Interviewer: The target is a winged helix-turn-helix domain-containing protein from Methanolobus.

Target sequence: MDISIAILKIAMHGAKKTHIVYKANLNSTIADKYISTLEDKKLIERKENIFMTTDKGRMYEETASELMAH

Starting nanobody: QVQLQESGGGLVQAGGSLRLSCAASGRTFSLRPMGWFRQAPGKEREFVTAISRSGGATNYADSVKGRFTISRDNAKNTAYLQMNSLKPEDTAVYYCAGIARVFLDGSFYYAYWGQGTQVTVSS

All structures and binding effects here are computed predictions, not experimental measurements.

The first trial gives the binder glutamine in place of Arg101 and leucine in place of Gly106, both in CDR3. What happens?

Designer: The pair is predicted to be harmless, with no real gain. Gln101, like the arginine, only grazes target Leu67. Leu106 packs against target Thr37, Leu38, Lys41, Leu43 and Tyr60, but binder Leu104 loses its backbone hydrogen bond to target Lys41, and binder Phe108 leaves target Thr63. Gains and losses may cancel.

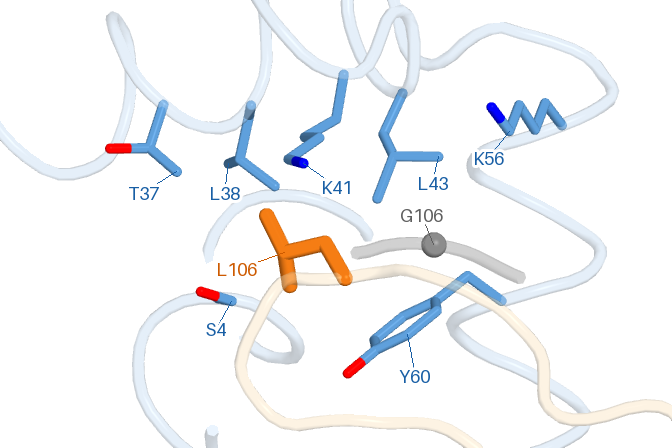
Leucine in place of Gly106 near target Leu38, Lys41 and Tyr60, with the old residue gray, the new orange and the target blue. Each close-up shows one of several predicted models, with close polar atoms joined by dashes; some don't hold up in repeat predictions, and the text doesn't count them.

Interviewer: And lysine in place of Leu104, with serine in place of Phe108?

Designer: The modelled interaction gets weaker, and the variant has no reliable placement. Phe108 rests on target Met59, Tyr60 and Thr63, a helical surface that a small, polar serine probably covers poorly, though the lysine may also contribute.

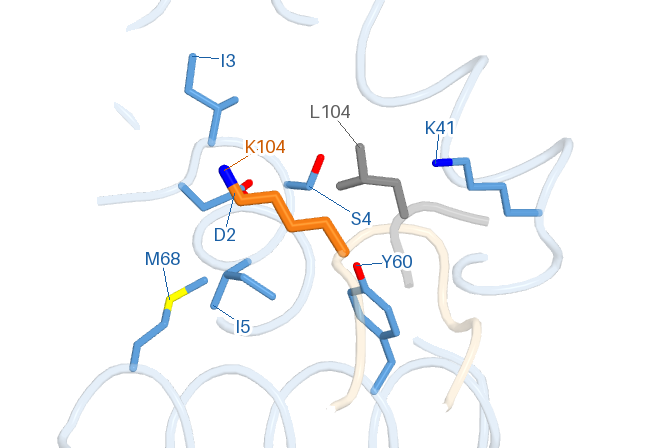
Lysine in place of Leu104, overlaid on the earlier pose near target Lys41 and Tyr60.

Interviewer: In CDR2, what about methionine in place of Ile51 and arginine in place of Ser54?

Designer: The prediction is about level. Originally, Ile51 brushes target Met59 and Ser54 hydrogen-bonds to target Glu62. Arginine could pair with that acid, but the variant's position is too uncertain to tell.

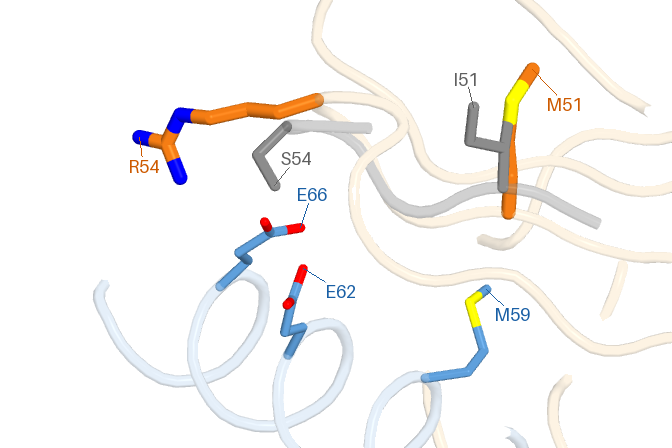
Arginine in place of Ser54 and methionine in place of Ile51, with target Met59, Glu62 and Glu66.

Interviewer: Proline in place of Ile51, with tyrosine in place of Leu104?

Designer: That is predicted to destabilize the complex, so the start remains the running best. It is unclear whether the backbone bond from binder position 104 to target Lys41 survives. Ile51 has little contact to lose, but proline might distort its strand.

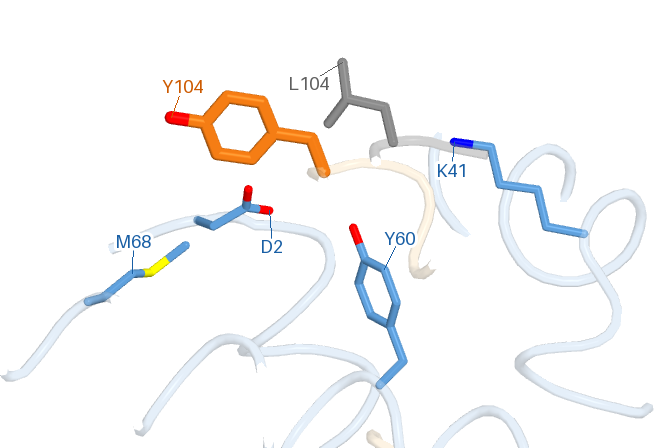
Tyrosine in place of Leu104, overlaid on the earlier pose near target Lys41 and Tyr60.

Interviewer: How about proline in place of Ser52 and leucine in place of Asn59?

Designer: This comes out ahead in the prediction, and both mutations enter the running best. Pro52 gives up serine's hydrogen bond to target Glu62 but packs against both that residue and target Met59. Binder Leu59 reaches target Asp55, Lys56 and Met59, where asparagine has no steady contact. Enclosing the methionine in nonpolar groups plausibly helps, although binder Ala57 leaves it. Binder Pro33 also gains target Leu67, and binder Ser54 bonds to target Glu66.

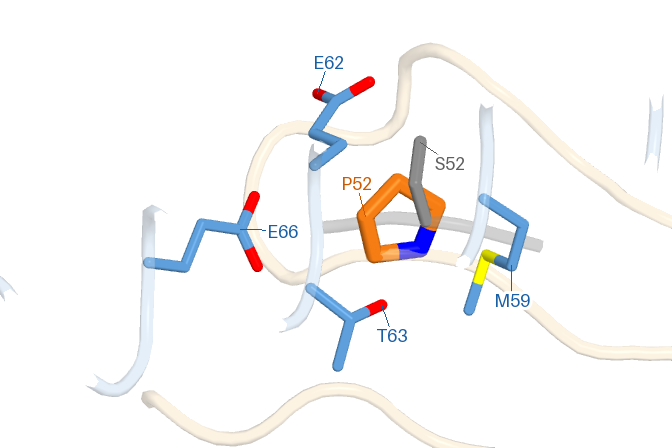
Proline in place of Ser52, with target Met59, Glu62, Thr63 and Glu66.

Interviewer: What follows from serine in place of Pro52, plus isoleucine in place of Val102 in CDR3?

Designer: The variant is expected to be a weaker binder. Ser52 recovers its hydrogen bond but loses proline's packing, while Ile102 keeps target Tyr60, Thr63 and Ala64 and drops Met1. Binder Pro33 leaves target Leu67, and the backbone bonds from binder Arg53 and Ser54 to target Glu66 disappear, suggesting that proline helps shape CDR2.

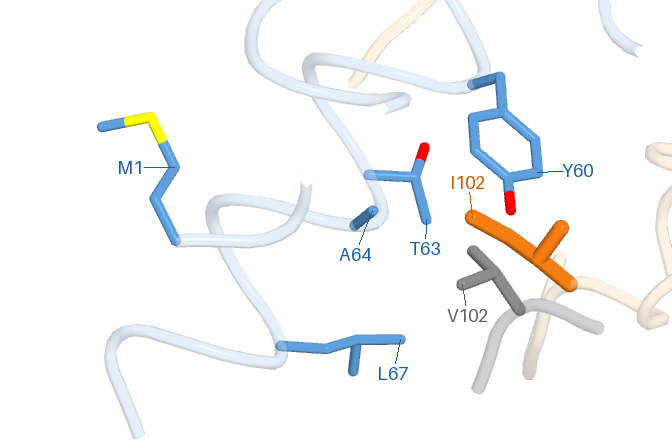
Isoleucine in place of Val102, with target Tyr60, Thr63 and Ala64.

Interviewer: Lysine in place of Pro33 in CDR1, and tyrosine in place of Pro52?

Designer: Together they are predicted to be very harmful. The two prolines fit against target Met59, Glu62, Thr63 and Leu67. Larger residues may crowd that helix, though no dependable structure emerges to show it.

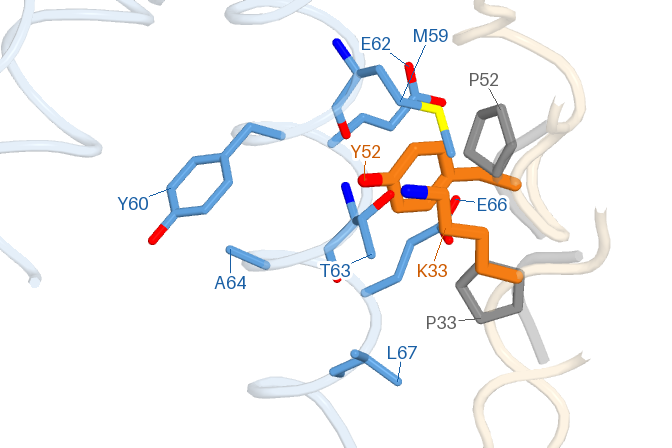
Tyrosine in place of Pro52 and lysine in place of Pro33, overlaid on the earlier pose near target Met59, Thr63 and Leu67.

Interviewer: And valine in place of Arg101, with leucine in place of Val102?

Designer: The modelled interaction gets much weaker, and the new contacts are uncertain. Arg101 hardly meets the target, whereas Val102 nestles among target Met1, Tyr60, Thr63 and Ala64. Leucine is also hydrophobic, but may be too long there.

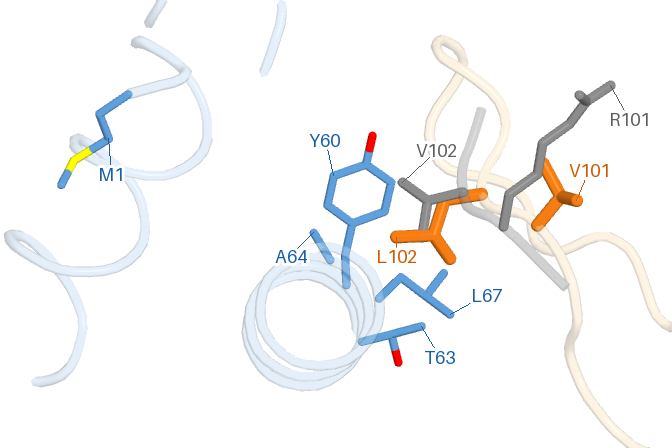
Leucine in place of Val102 and valine in place of Arg101, with target Tyr60, Ala64 and Leu67.

Interviewer: What about glycine in place of Ser54 and proline in place of Val102?

Designer: These are predicted to stabilize the complex, and both join the running best. Gly54 gives up serine's side-chain bonds to target Glu62 and Glu66 but keeps the backbone bond to Glu66. Pro102 retains target Tyr60 and Ala64, trading Met1 and Thr63 for Leu67. Binder Ile99 now covers that threonine, and binder Gly56 gains a backbone bond to target Glu62. A flexible turn and a compact ring may seat the loops better, but their effects cannot be separated.

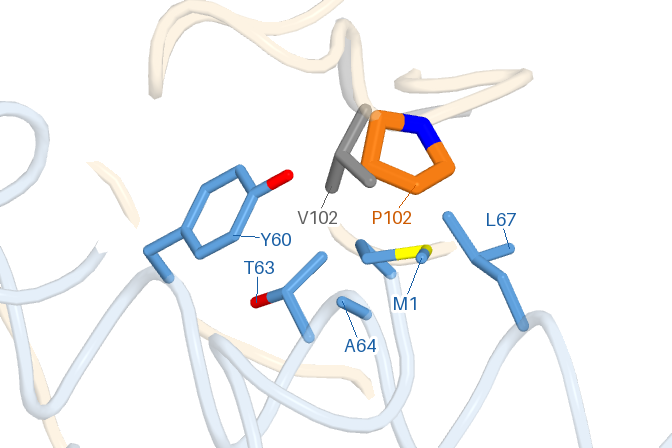
Proline in place of Val102, with target Tyr60, Ala64 and Leu67.

Interviewer: Asparagine in place of Gly56, and glutamate in place of Phe103?

Designer: Predicted binding is essentially unchanged, so neither is kept. Asn56 adds packing and a side-chain hydrogen bond to its backbone bond with target Glu62. Glu103 preserves the bond to target Tyr60, which uses the binder's backbone.

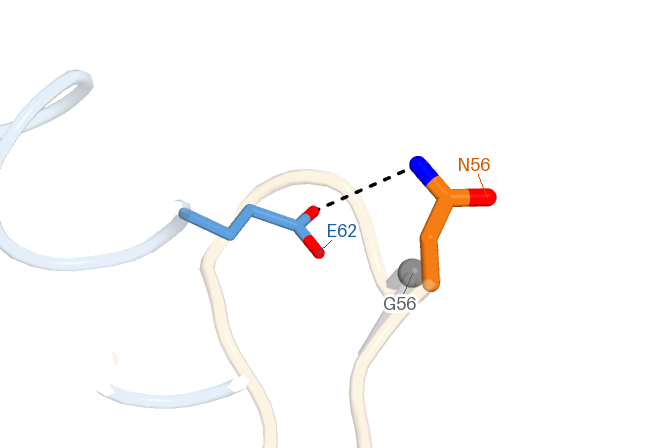
Asparagine in place of Gly56, with target Glu62.

Interviewer: How does tyrosine in place of Arg53 fare with phenylalanine in place of Gly106?

Designer: It comes out far behind in the prediction, with no trustworthy arrangement. Arg53 bonds through its backbone to target Glu66, and its charge may suit that acid. Gly106 skims target Leu43, Lys56 and Tyr60, where a rigid ring may fit less easily than the first trial's leucine.

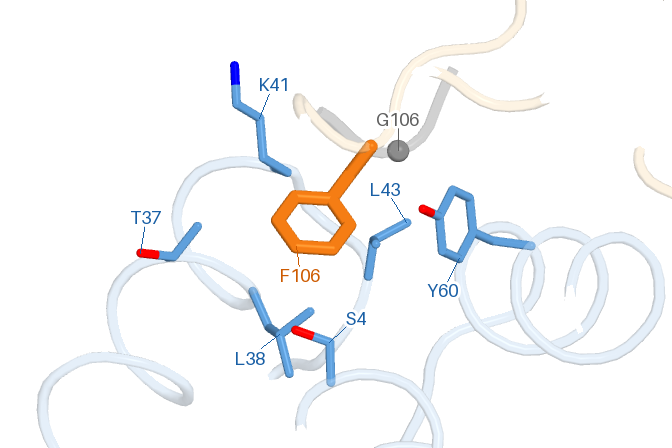
Phenylalanine in place of Gly106, with target Lys41, Leu43 and Tyr60.

Interviewer: Valine in place of Ala57, with glycine in place of Ala100?

Designer: A much weaker binder is expected, and its placement is unresolved. Ala57 lies against target Arg58 and bonds through its backbone to target Glu62, perhaps leaving no room for branching. Ala100 only brushes target Leu67, but glycine could loosen CDR3.

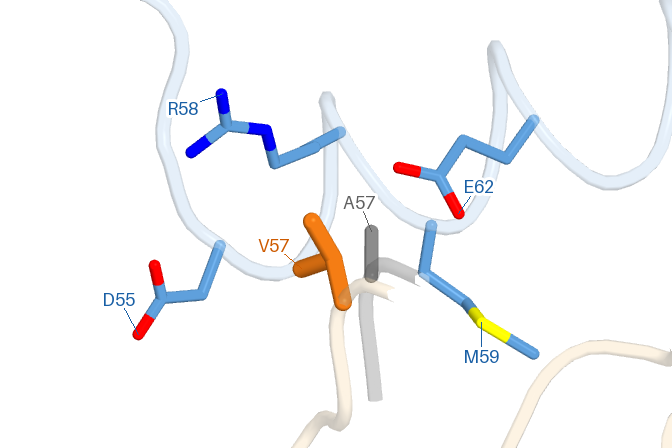
Valine in place of Ala57, with target Arg58 and Glu62.

Interviewer: And asparagine in place of Gly55, with tyrosine in place of Arg101?

Designer: The combination is predicted to be harmful. Before and after, these positions merely graze target Glu62 and Leu67, respectively. Binder Gly56, however, loses its backbone bond to that glutamate, so the CDR2 turn may have shifted.

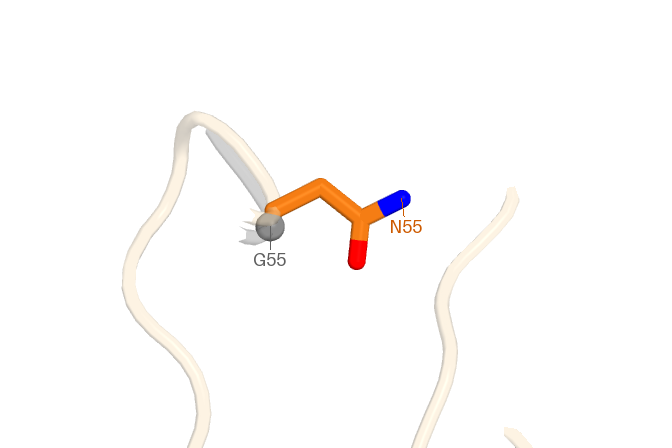
Asparagine in place of Gly55, with no target residue close enough to draw.

Interviewer: What about lysine in place of Arg53 and proline in place of Phe103?

Designer: They are predicted to destabilize the complex greatly, leaving its geometry unclear. The original residues make backbone bonds to target Glu66 and Tyr60, respectively. Lysine conserves the charge, while proline removes a backbone hydrogen-bond donor, making it the likelier culprit.

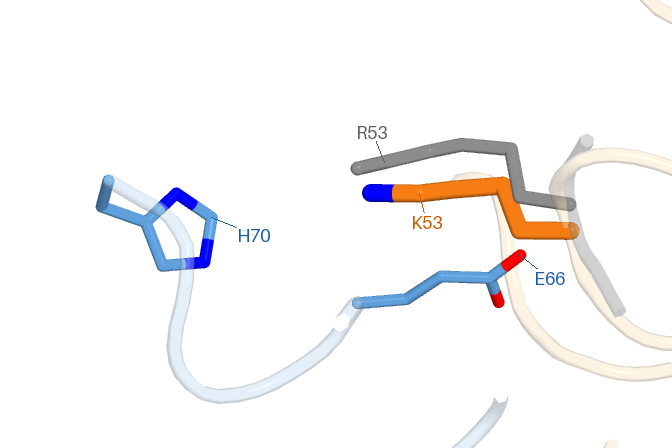
Lysine in place of Arg53, with target Glu66 and His70.

Interviewer: Tyrosine in place of Arg101 again, now with aspartate in place of Gly106?

Designer: The modelled interaction gets far weaker, with no convincing fit. The earlier trial containing Tyr101 suffers less, which casts suspicion on aspartate. Its charge may be poorly accommodated beside target Leu43 and Tyr60.

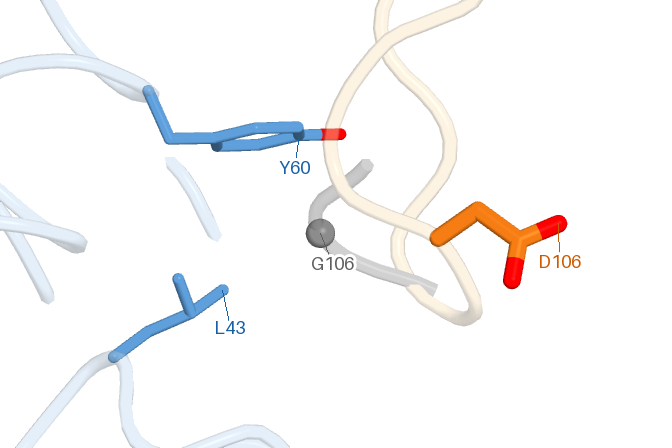
Aspartate in place of Gly106, overlaid on the earlier pose near target Leu43 and Tyr60.

Interviewer: Proline in place of Gly56, and phenylalanine in place of Pro102?

Designer: In the prediction, this falls far behind. The new contacts are unknown, but proline cannot donate a backbone bond to target Glu62 as glycine can, and phenylalanine probably overfills the space at target Tyr60, Ala64 and Leu67.

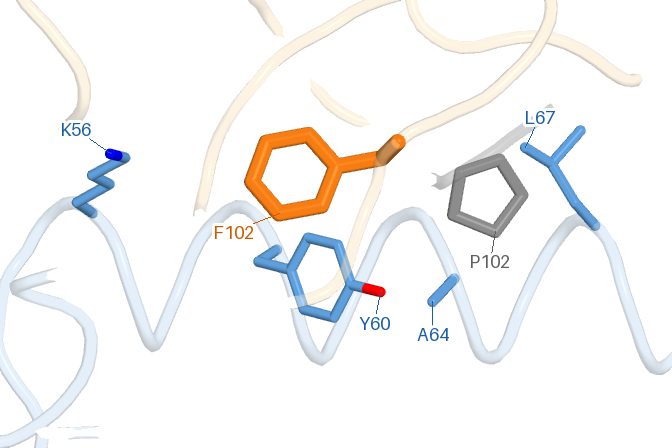
Phenylalanine in place of Pro102, overlaid on the earlier pose near target Tyr60, Ala64 and Leu67.

Interviewer: How about leucine in place of Ile51 and phenylalanine in place of Ala100?

Designer: That is expected to be a far weaker binder. The originals scarcely reach target Met59 and Leu67, and the variant cannot be placed reliably, so contacts don't explain it. The binder's own packing may be disturbed.

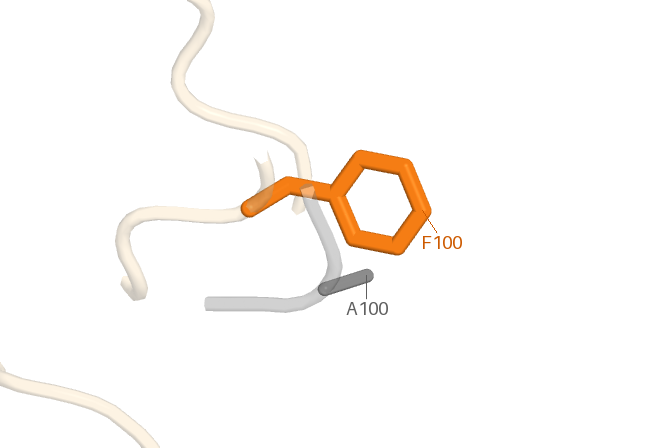
Phenylalanine in place of Ala100, with no target residue near enough to show.

Interviewer: And glutamate in place of Arg32 in CDR1, with asparagine in place of Gly56?

Designer: The pair is predicted to be helpful and joins the running best. Asn56 again adds a hydrogen bond and packing at target Glu62, while binder position 32 has no steady contact either way. Since Asn56 with Glu103 gives no gain, either Glu103 masks a benefit or Glu32 helps indirectly. The contacts cannot settle which.

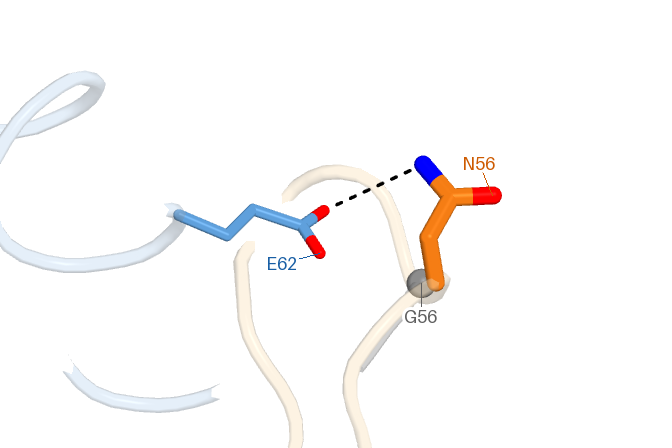
Asparagine in place of Gly56, beside target Glu62.

Interviewer: Which design is best overall?

Designer: The one carrying Glu32, Pro52, Gly54, Asn56, Leu59 and Pro102. It comes out far ahead of the start in the prediction, with moderate confidence in its interface.

Its sequence: QVQLQESGGGLVQAGGSLRLSCAASGRTFSLEPMGWFRQAPGKEREFVTAIPRGGNATLYADSVKGRFTISRDNAKNTAYLQMNSLKPEDTAVYYCAGIARPFLDGSFYYAYWGQGTQVTVSS

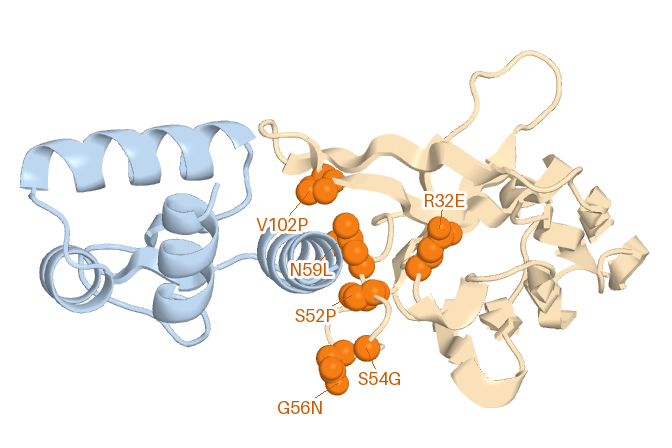
The final complex, with the target pale blue, the binder pale orange and the changed side chains as orange spheres.

Interviewer: What does this target want from a binder?

Designer: The predictions favor nonpolar cover for the helical face formed by target Met59, Tyr60, Thr63, Ala64 and Leu67. The binder supplies compact prolines at 33, 52 and 102, alongside Leu59, Ile99 and Phe108. They also favor hydrogen bonds to target Glu62 and Glu66 from the binder's backbone at Arg53, Gly54, Asn56 and Ala57, supplemented by asparagine's side chain, and a backbone bond from binder Phe103 to target Tyr60.

Because the mutations come in pairs, the warnings are tentative. In the binder, the predictions argue against larger residues at 33, 52, 57 and 102, proline at 51, 56 or 103, an aromatic or acidic residue at 106, and a small polar one at 108. Even positions with little target contact, such as Ala100, may not be free to change.